# Substitutions in a minibinder against FmdE

The target was FmdE, from the molybdenum formylmethanofuran dehydrogenase operon of Archaea.

Target sequence: MHVDEEFNGVVEFHGHVCPGLAIGYRVAKYVKGHCDKSEDEELVAIVENNSCSVDAIQRMLSCTFGKGNLIFKDYGKQVFTFYCMGDDKALRIYFKGKMPQRMGELQEKRSKNQLTAADQKELEGLRENYIQYILNANDDER

Starting binder sequence: RRRRRRSRRRRRRRRRRRRLSRRQIRRLVDMMYDVFERLAGDEPDADSSSDGFTKEDDDDFVIITWSLRALRDRLRDDDDARELLALL

All structures and changes in binding described here were predicted by computation, and none was measured in an experiment.

## Step 1: R26F

Substituting R26F in the binder's first helix left computed binding about the same. The arginine had rested against target I71, and the phenylalanine did so too. Arginine has a stretch of nonpolar carbons beneath its charged tip, which may have served this hydrophobic contact as well as a ring could. The starting design remained the running best.

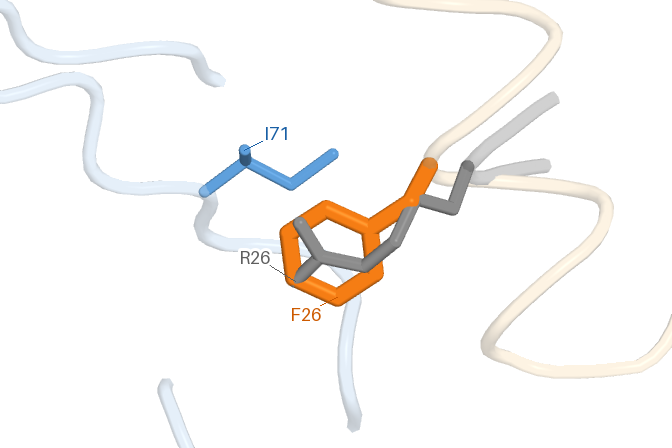
Binder R26F beside target I71, with the old side chain in gray, the new one in orange and the target in blue. Here and below, any dashes link polar atoms that lie close in one sampled model; the description keeps to bonds found in a majority of the models.

## Step 2: R22S+Y33W

With R22S+Y33W, both in the first helix, the design ranked about level with the start. Binder R22 had donated a hydrogen bond to the backbone of target G66, whereas serine bonded to the backbone of neighboring K67.

At binder position 33, tryptophan kept the tyrosine's packing against target I46, E48, K73, Y75 and T81. It lost the hydrogen bonds to target E48, T81 and R92, while its backbone gained one to target Y83. The preserved packing may have cushioned those losses. Neither substitution was kept.

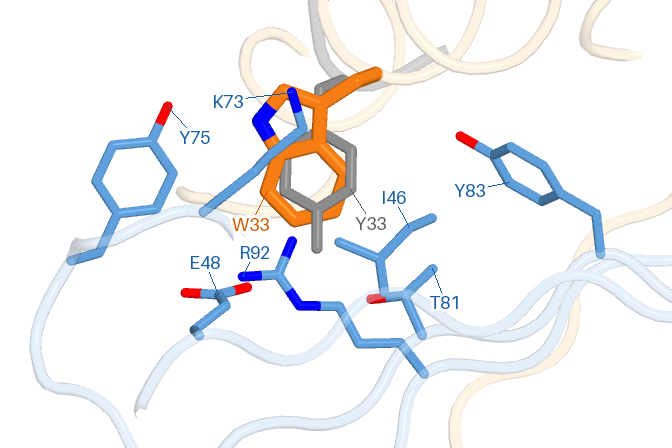
Binder Y33W among target I46, E48, K73, Y75, T81, Y83 and R92.

## Step 3: Y33R

Y33R made no appreciable difference to predicted binding. The arginine formed a salt bridge with target E48 and still lay against Y75, but it gave up the ring's broader packing and brought a positive charge near target K77 and R92. On a patch with mixed charges, attraction to one residue can be offset by repulsion from others, which plausibly happened here. The binder retained Y33.

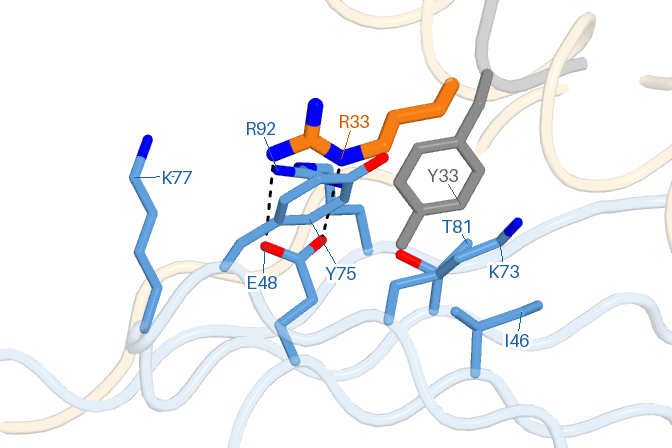
Binder Y33R with nearby target residues, including E48, Y75, K77 and R92.

## Step 4: D47E+D58T

The pair D47E+D58T was predicted to improve binding. Binder position 47, in the second helix, had no lasting contact with the target as either aspartate or glutamate. In the loop leading into the binder's second strand, D58 had only grazed target K96, whereas T58 made a backbone hydrogen bond to it.

Other contacts appeared as well: binder V29 met target V44, binder F36 met target A90, and binder D60 formed a salt bridge with target R26. Threonine may have helped this acidic loop settle against the target, although neither substitution was tested alone. Both were carried forward in the new running best.

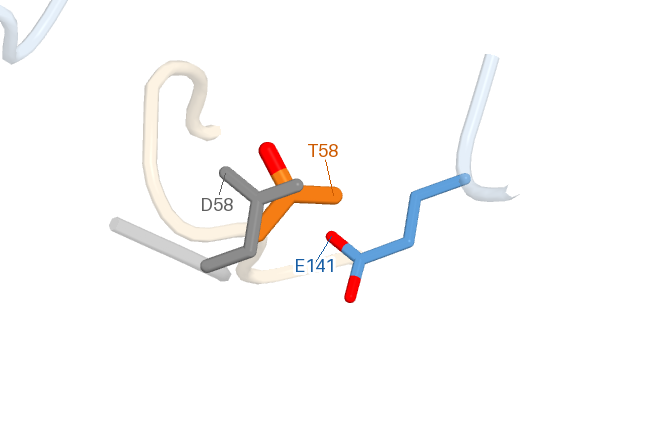
Binder D58T, shown with target E141.

## Step 5: I63V

Computed binding held steady with I63V, in the binder's second strand. Valine touched the same target residues as isoleucine, Y30 and I93. Both side chains are hydrophobic and branch close to the backbone, a shape that suits strands, so the missing carbon was apparently dispensable. Elsewhere, binder L20 reached target M85 and binder V29 lost target V44. The running best kept I63.

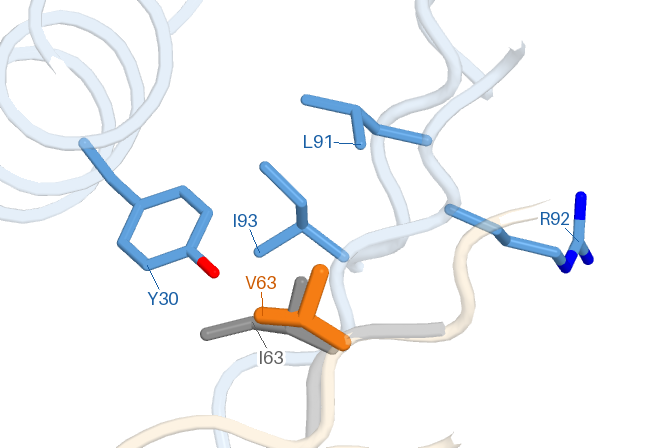
Binder I63V beside target Y30, L91, R92 and I93.

## Step 6: V29A+F61M

V29A+F61M ranked about the same as the running best. In the binder's first helix, V29 had contacted target V44, I46, I71 and Y83, of which alanine retained only I46. In the second strand, methionine preserved the contacts of F61 with target I93 and F95 but lost R26 and V27.

Meanwhile, binder D60 gained packing against target F95, and binder I64 against target Y94. These gains may have compensated for the thinner contact at the substituted sites. The pair was set aside.

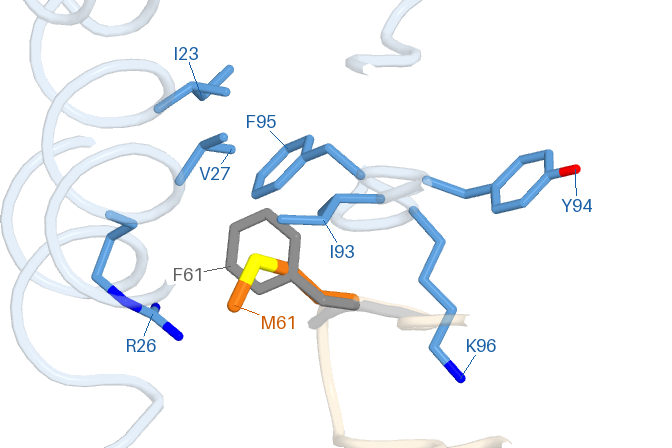
Binder F61M with target residues including I23, R26, V27, I93 and F95.

## Step 7: T58I

The loop substitution T58I was predicted to leave binding essentially unchanged. The backbone hydrogen bond to target K96 disappeared, and the isoleucine leaned on target Y30 instead. The salt bridge with target R26 also passed from binder D60 to D59. This loop seemed able to trade one set of contacts for another of similar value, so the bond made by T58 was probably not essential. Threonine stayed in the running best.

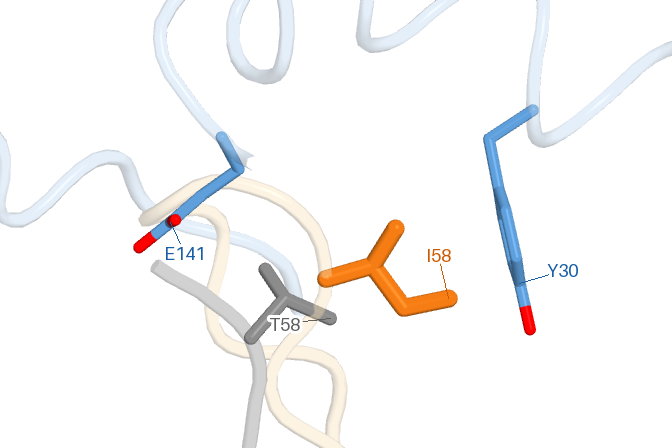
Binder T58I with target Y30 and E141.

## Step 8: R18M+L28F

Combining R18M+L28F moved computed binding neither clearly up nor down. In the running best, neither binder residue had a steady partner on the target. M18, in the loop before the first helix, brushed target E41, while F28, within that helix, lay against target Y83 and M85. The contacts did not explain why this added hydrophobic packing brought no benefit, and the pair was dropped.

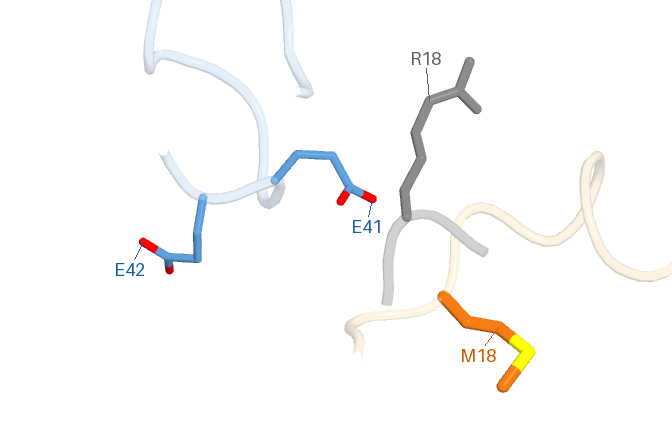
Binder R18M near target E41 and E42.

## Step 9: Y33W+V62T

The design carrying Y33W+V62T ranked on a par with the running best. Tryptophan again covered target I46, E48, K73 and Y75, but position 33 lost its hydrogen bonds to target E48 and Y83.

In the binder's second strand, T62 maintained the backbone pairing and packing with target Y94, and replaced the valine's packing against target K96 with a hydrogen bond. Threonine resembles valine in shape but carries a hydroxyl, which probably let it fit beside the lysine. Neither change was adopted.

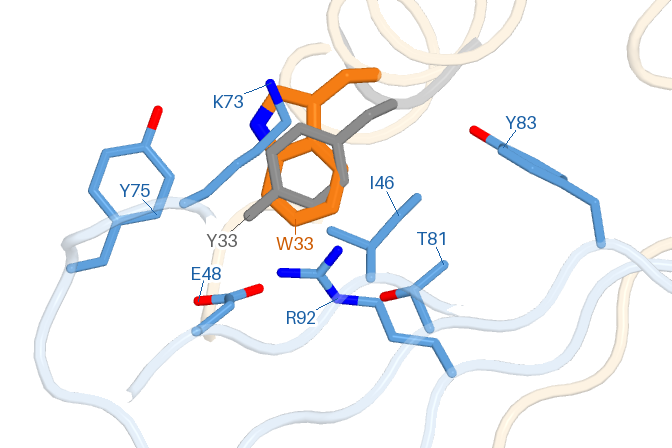
Binder Y33W with target residues including I46, E48, K73, Y75 and Y83.

## Step 10: R19P

Predicted binding was about the same after R19P. The arginine, in the loop before the binder's first helix, had made only glancing contact with target E41, and proline made no persistent contact. Proline removes the charge and restricts the backbone, but such a loosely engaged position apparently had little to lose. The running best was unchanged.

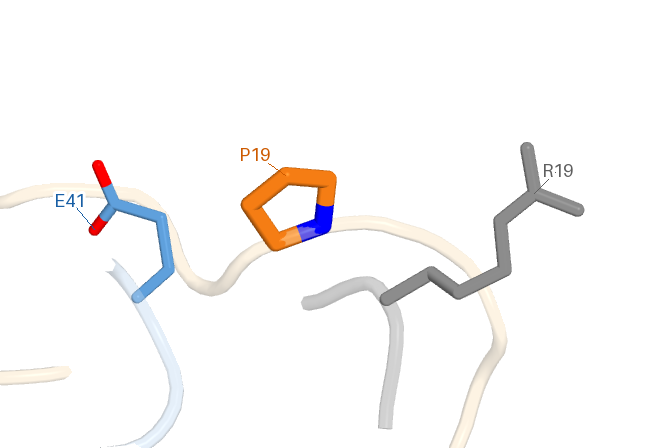
Binder R19P near target E41.

## Step 11: E56D+I63V

E56D+I63V was predicted to impair binding. E56, in the binder's first strand, had formed a hydrogen bond with target Y30, which the shorter aspartate scarcely reached. Binder V63 still contacted target Y30 and I93. Among several shifts elsewhere, binder D60 lost its salt bridge with target R26, and binder Y33 gained a hydrogen bond to target R92.

Because I63V alone had been neutral in step 5, the decline pointed to E56D, either by itself or in combination with the valine. Aspartate kept the charge, so the likely problem was reach. The pair was rejected.

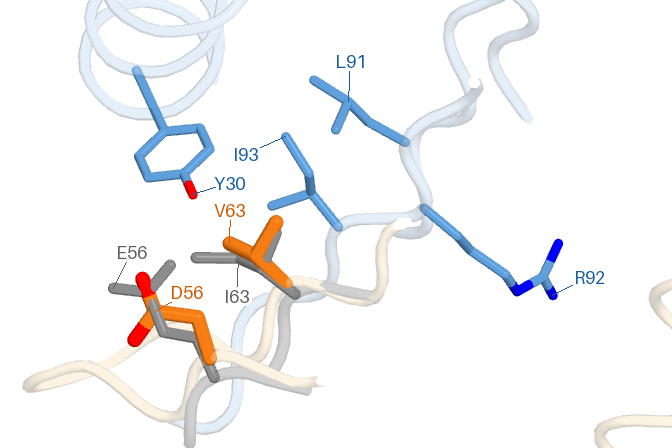
Binder E56D+I63V with target Y30, L91, R92 and I93.

## Step 12: I63D+R69H

Computed binding went down sharply with I63D+R69H. Beforehand, binder I63 had nestled against target Y30 and I93, while R69, in the binder's third helix, had only skimmed target D88. The variant could not be placed reliably on the target, so its new contacts were unknown.

A plausible cause was the aspartate, since burying a charge against hydrophobic residues is costly and aspartate tends to suit strands poorly. A contribution from R69H could not be excluded. Both substitutions were discarded.

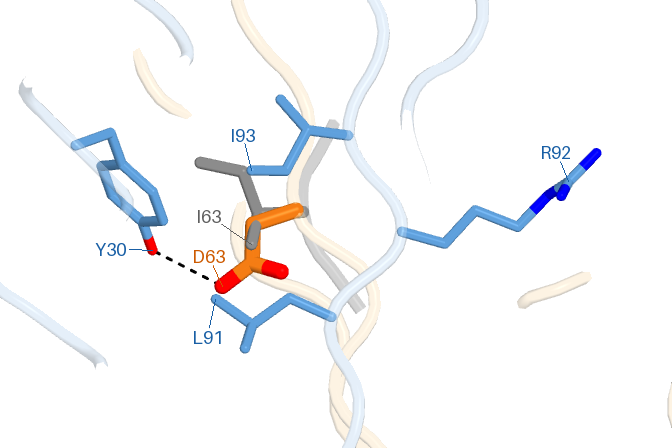
Binder I63D, shown with target Y30, L91, R92 and I93.

## Step 13: R22N

R22N ranked roughly even with the running best. The arginine, near the start of the binder's first helix, had bonded to the backbone of target G66 and rested on G68. Asparagine made only faint contact with target K67 and G68. Together with the serine in step 2, this suggested that little depended on the arginine's hold on that target loop. The substitution was not kept.

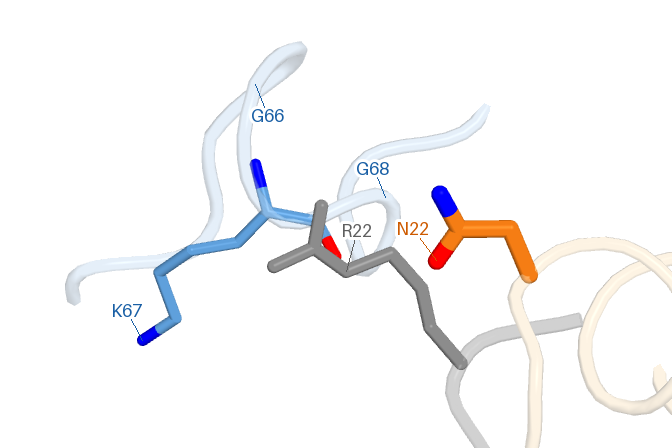
Binder R22N beside target G66, K67 and G68.

## Step 14: W66M

Computed binding went up with W66M, in the binder's second strand. Tryptophan and methionine both made the same backbone hydrogen bond with target A90, so the contacts did not explain the gain. A smaller, more flexible side chain may have been easier to accommodate at this end of the strand. W66M joined D47E+D58T in the running best.

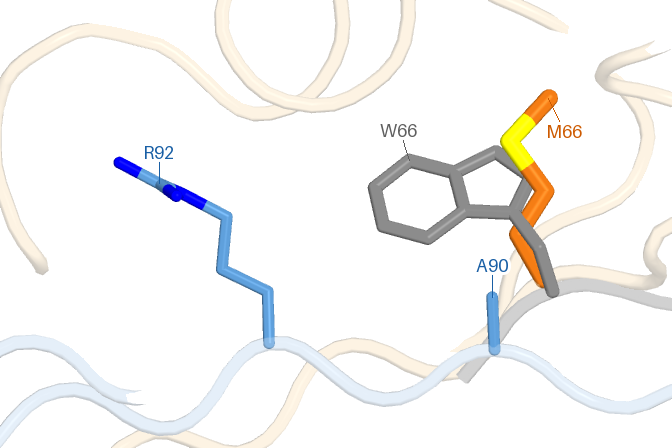
Binder W66M beside target A90 and R92.

## Step 15: F61M+I64T

Against the updated running best, F61M+I64T produced no clear change in predicted binding. Both positions lay in the binder's second strand. Methionine again kept target I93 and F95 and lost R26 and V27, this time also reaching Y30. Nearby, binder D60 lost its hydrogen bond and packing with target Y133.

Binder T64 preserved the backbone pairing with target R92. Such pairing needs no particular side chain, which may explain why a polar residue that also favors strands was tolerated. The pair was not carried forward.

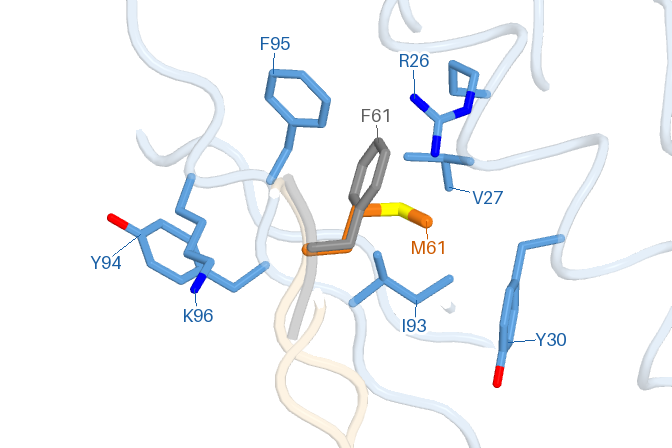
Binder F61M with target residues including R26, V27, Y30, I93 and F95.

## Step 16: V29A+M32I

With V29A+M32I, both in the binder's first helix, the design ranked better. Alanine kept contact with target I46 and I71 while giving up V44 and Y83, and I32 lay against target Y83 as the methionine had. Binder I25 now reached target V44, and binder L88 reached target Y83. Binder R22 lost a hydrogen bond to the backbone of target K67, and binder D60 lost packing against target Y133.

Other binder residues thus took over the partners that valine had left, perhaps because the helix sat differently. V29A had brought no gain alongside F61M, and M32I was never tried alone, so the credit belonged to the pair. Both entered the running best.

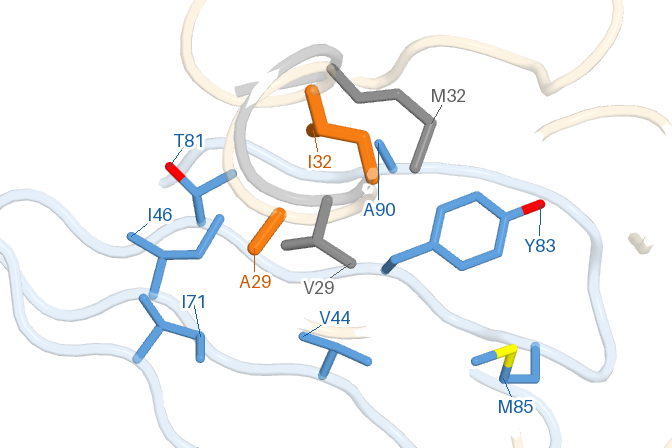
Binder V29A+M32I with target residues including V44, I46, I71 and Y83.

## The final design

The best design overall carried V29A+M32I+D47E+D58T+W66M. It ranked far better than the start, and its interface was predicted with confidence.

Final binder sequence: RRRRRRSRRRRRRRRRRRRLSRRQIRRLADMIYDVFERLAGDEPDAESSSDGFTKEDTDDFVIITMSLRALRDRLRDDDDARELLALL

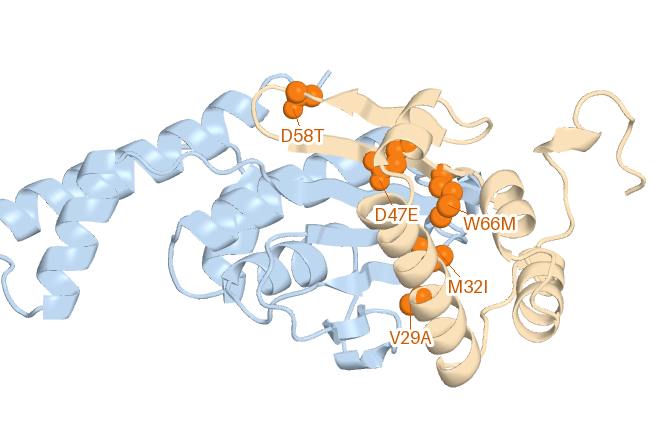
The whole final complex, with the target in pale blue, the binder in pale orange and the side chains that differ from the start as orange spheres.

## What the predictions favored for FmdE

The predictions favored a binder strand paired with the target's own, with the backbones of binder V62, I64 and M66 bonded to target Y94, R92 and A90. Along that strand, position 63 suited a branched hydrophobic residue against target Y30 and I93. Position 61 accepted phenylalanine or methionine against target I93 and F95, positions 62 and 64 tolerated threonine, and methionine was preferred to tryptophan at 66. Ahead of the strand, the favored binder had glutamate at 56 reaching target Y30, an uncharged residue at 58, and aspartates pairing with target R26 and K96.

The binder's first helix supplied the other main surface, covering target V44, I46, I71 and Y83 with hydrophobic side chains, where alanine at 29 with isoleucine at 32 ranked best. Binder position 33 tolerated tyrosine, tryptophan or arginine, and the changes tried at 18, 19, 22, 26 and 28 offered no predicted advantage.

The changes to avoid, both inferred from paired substitutions, were shortening the binder's glutamate at 56 and, above all, placing a negative charge at its hydrophobic position 63.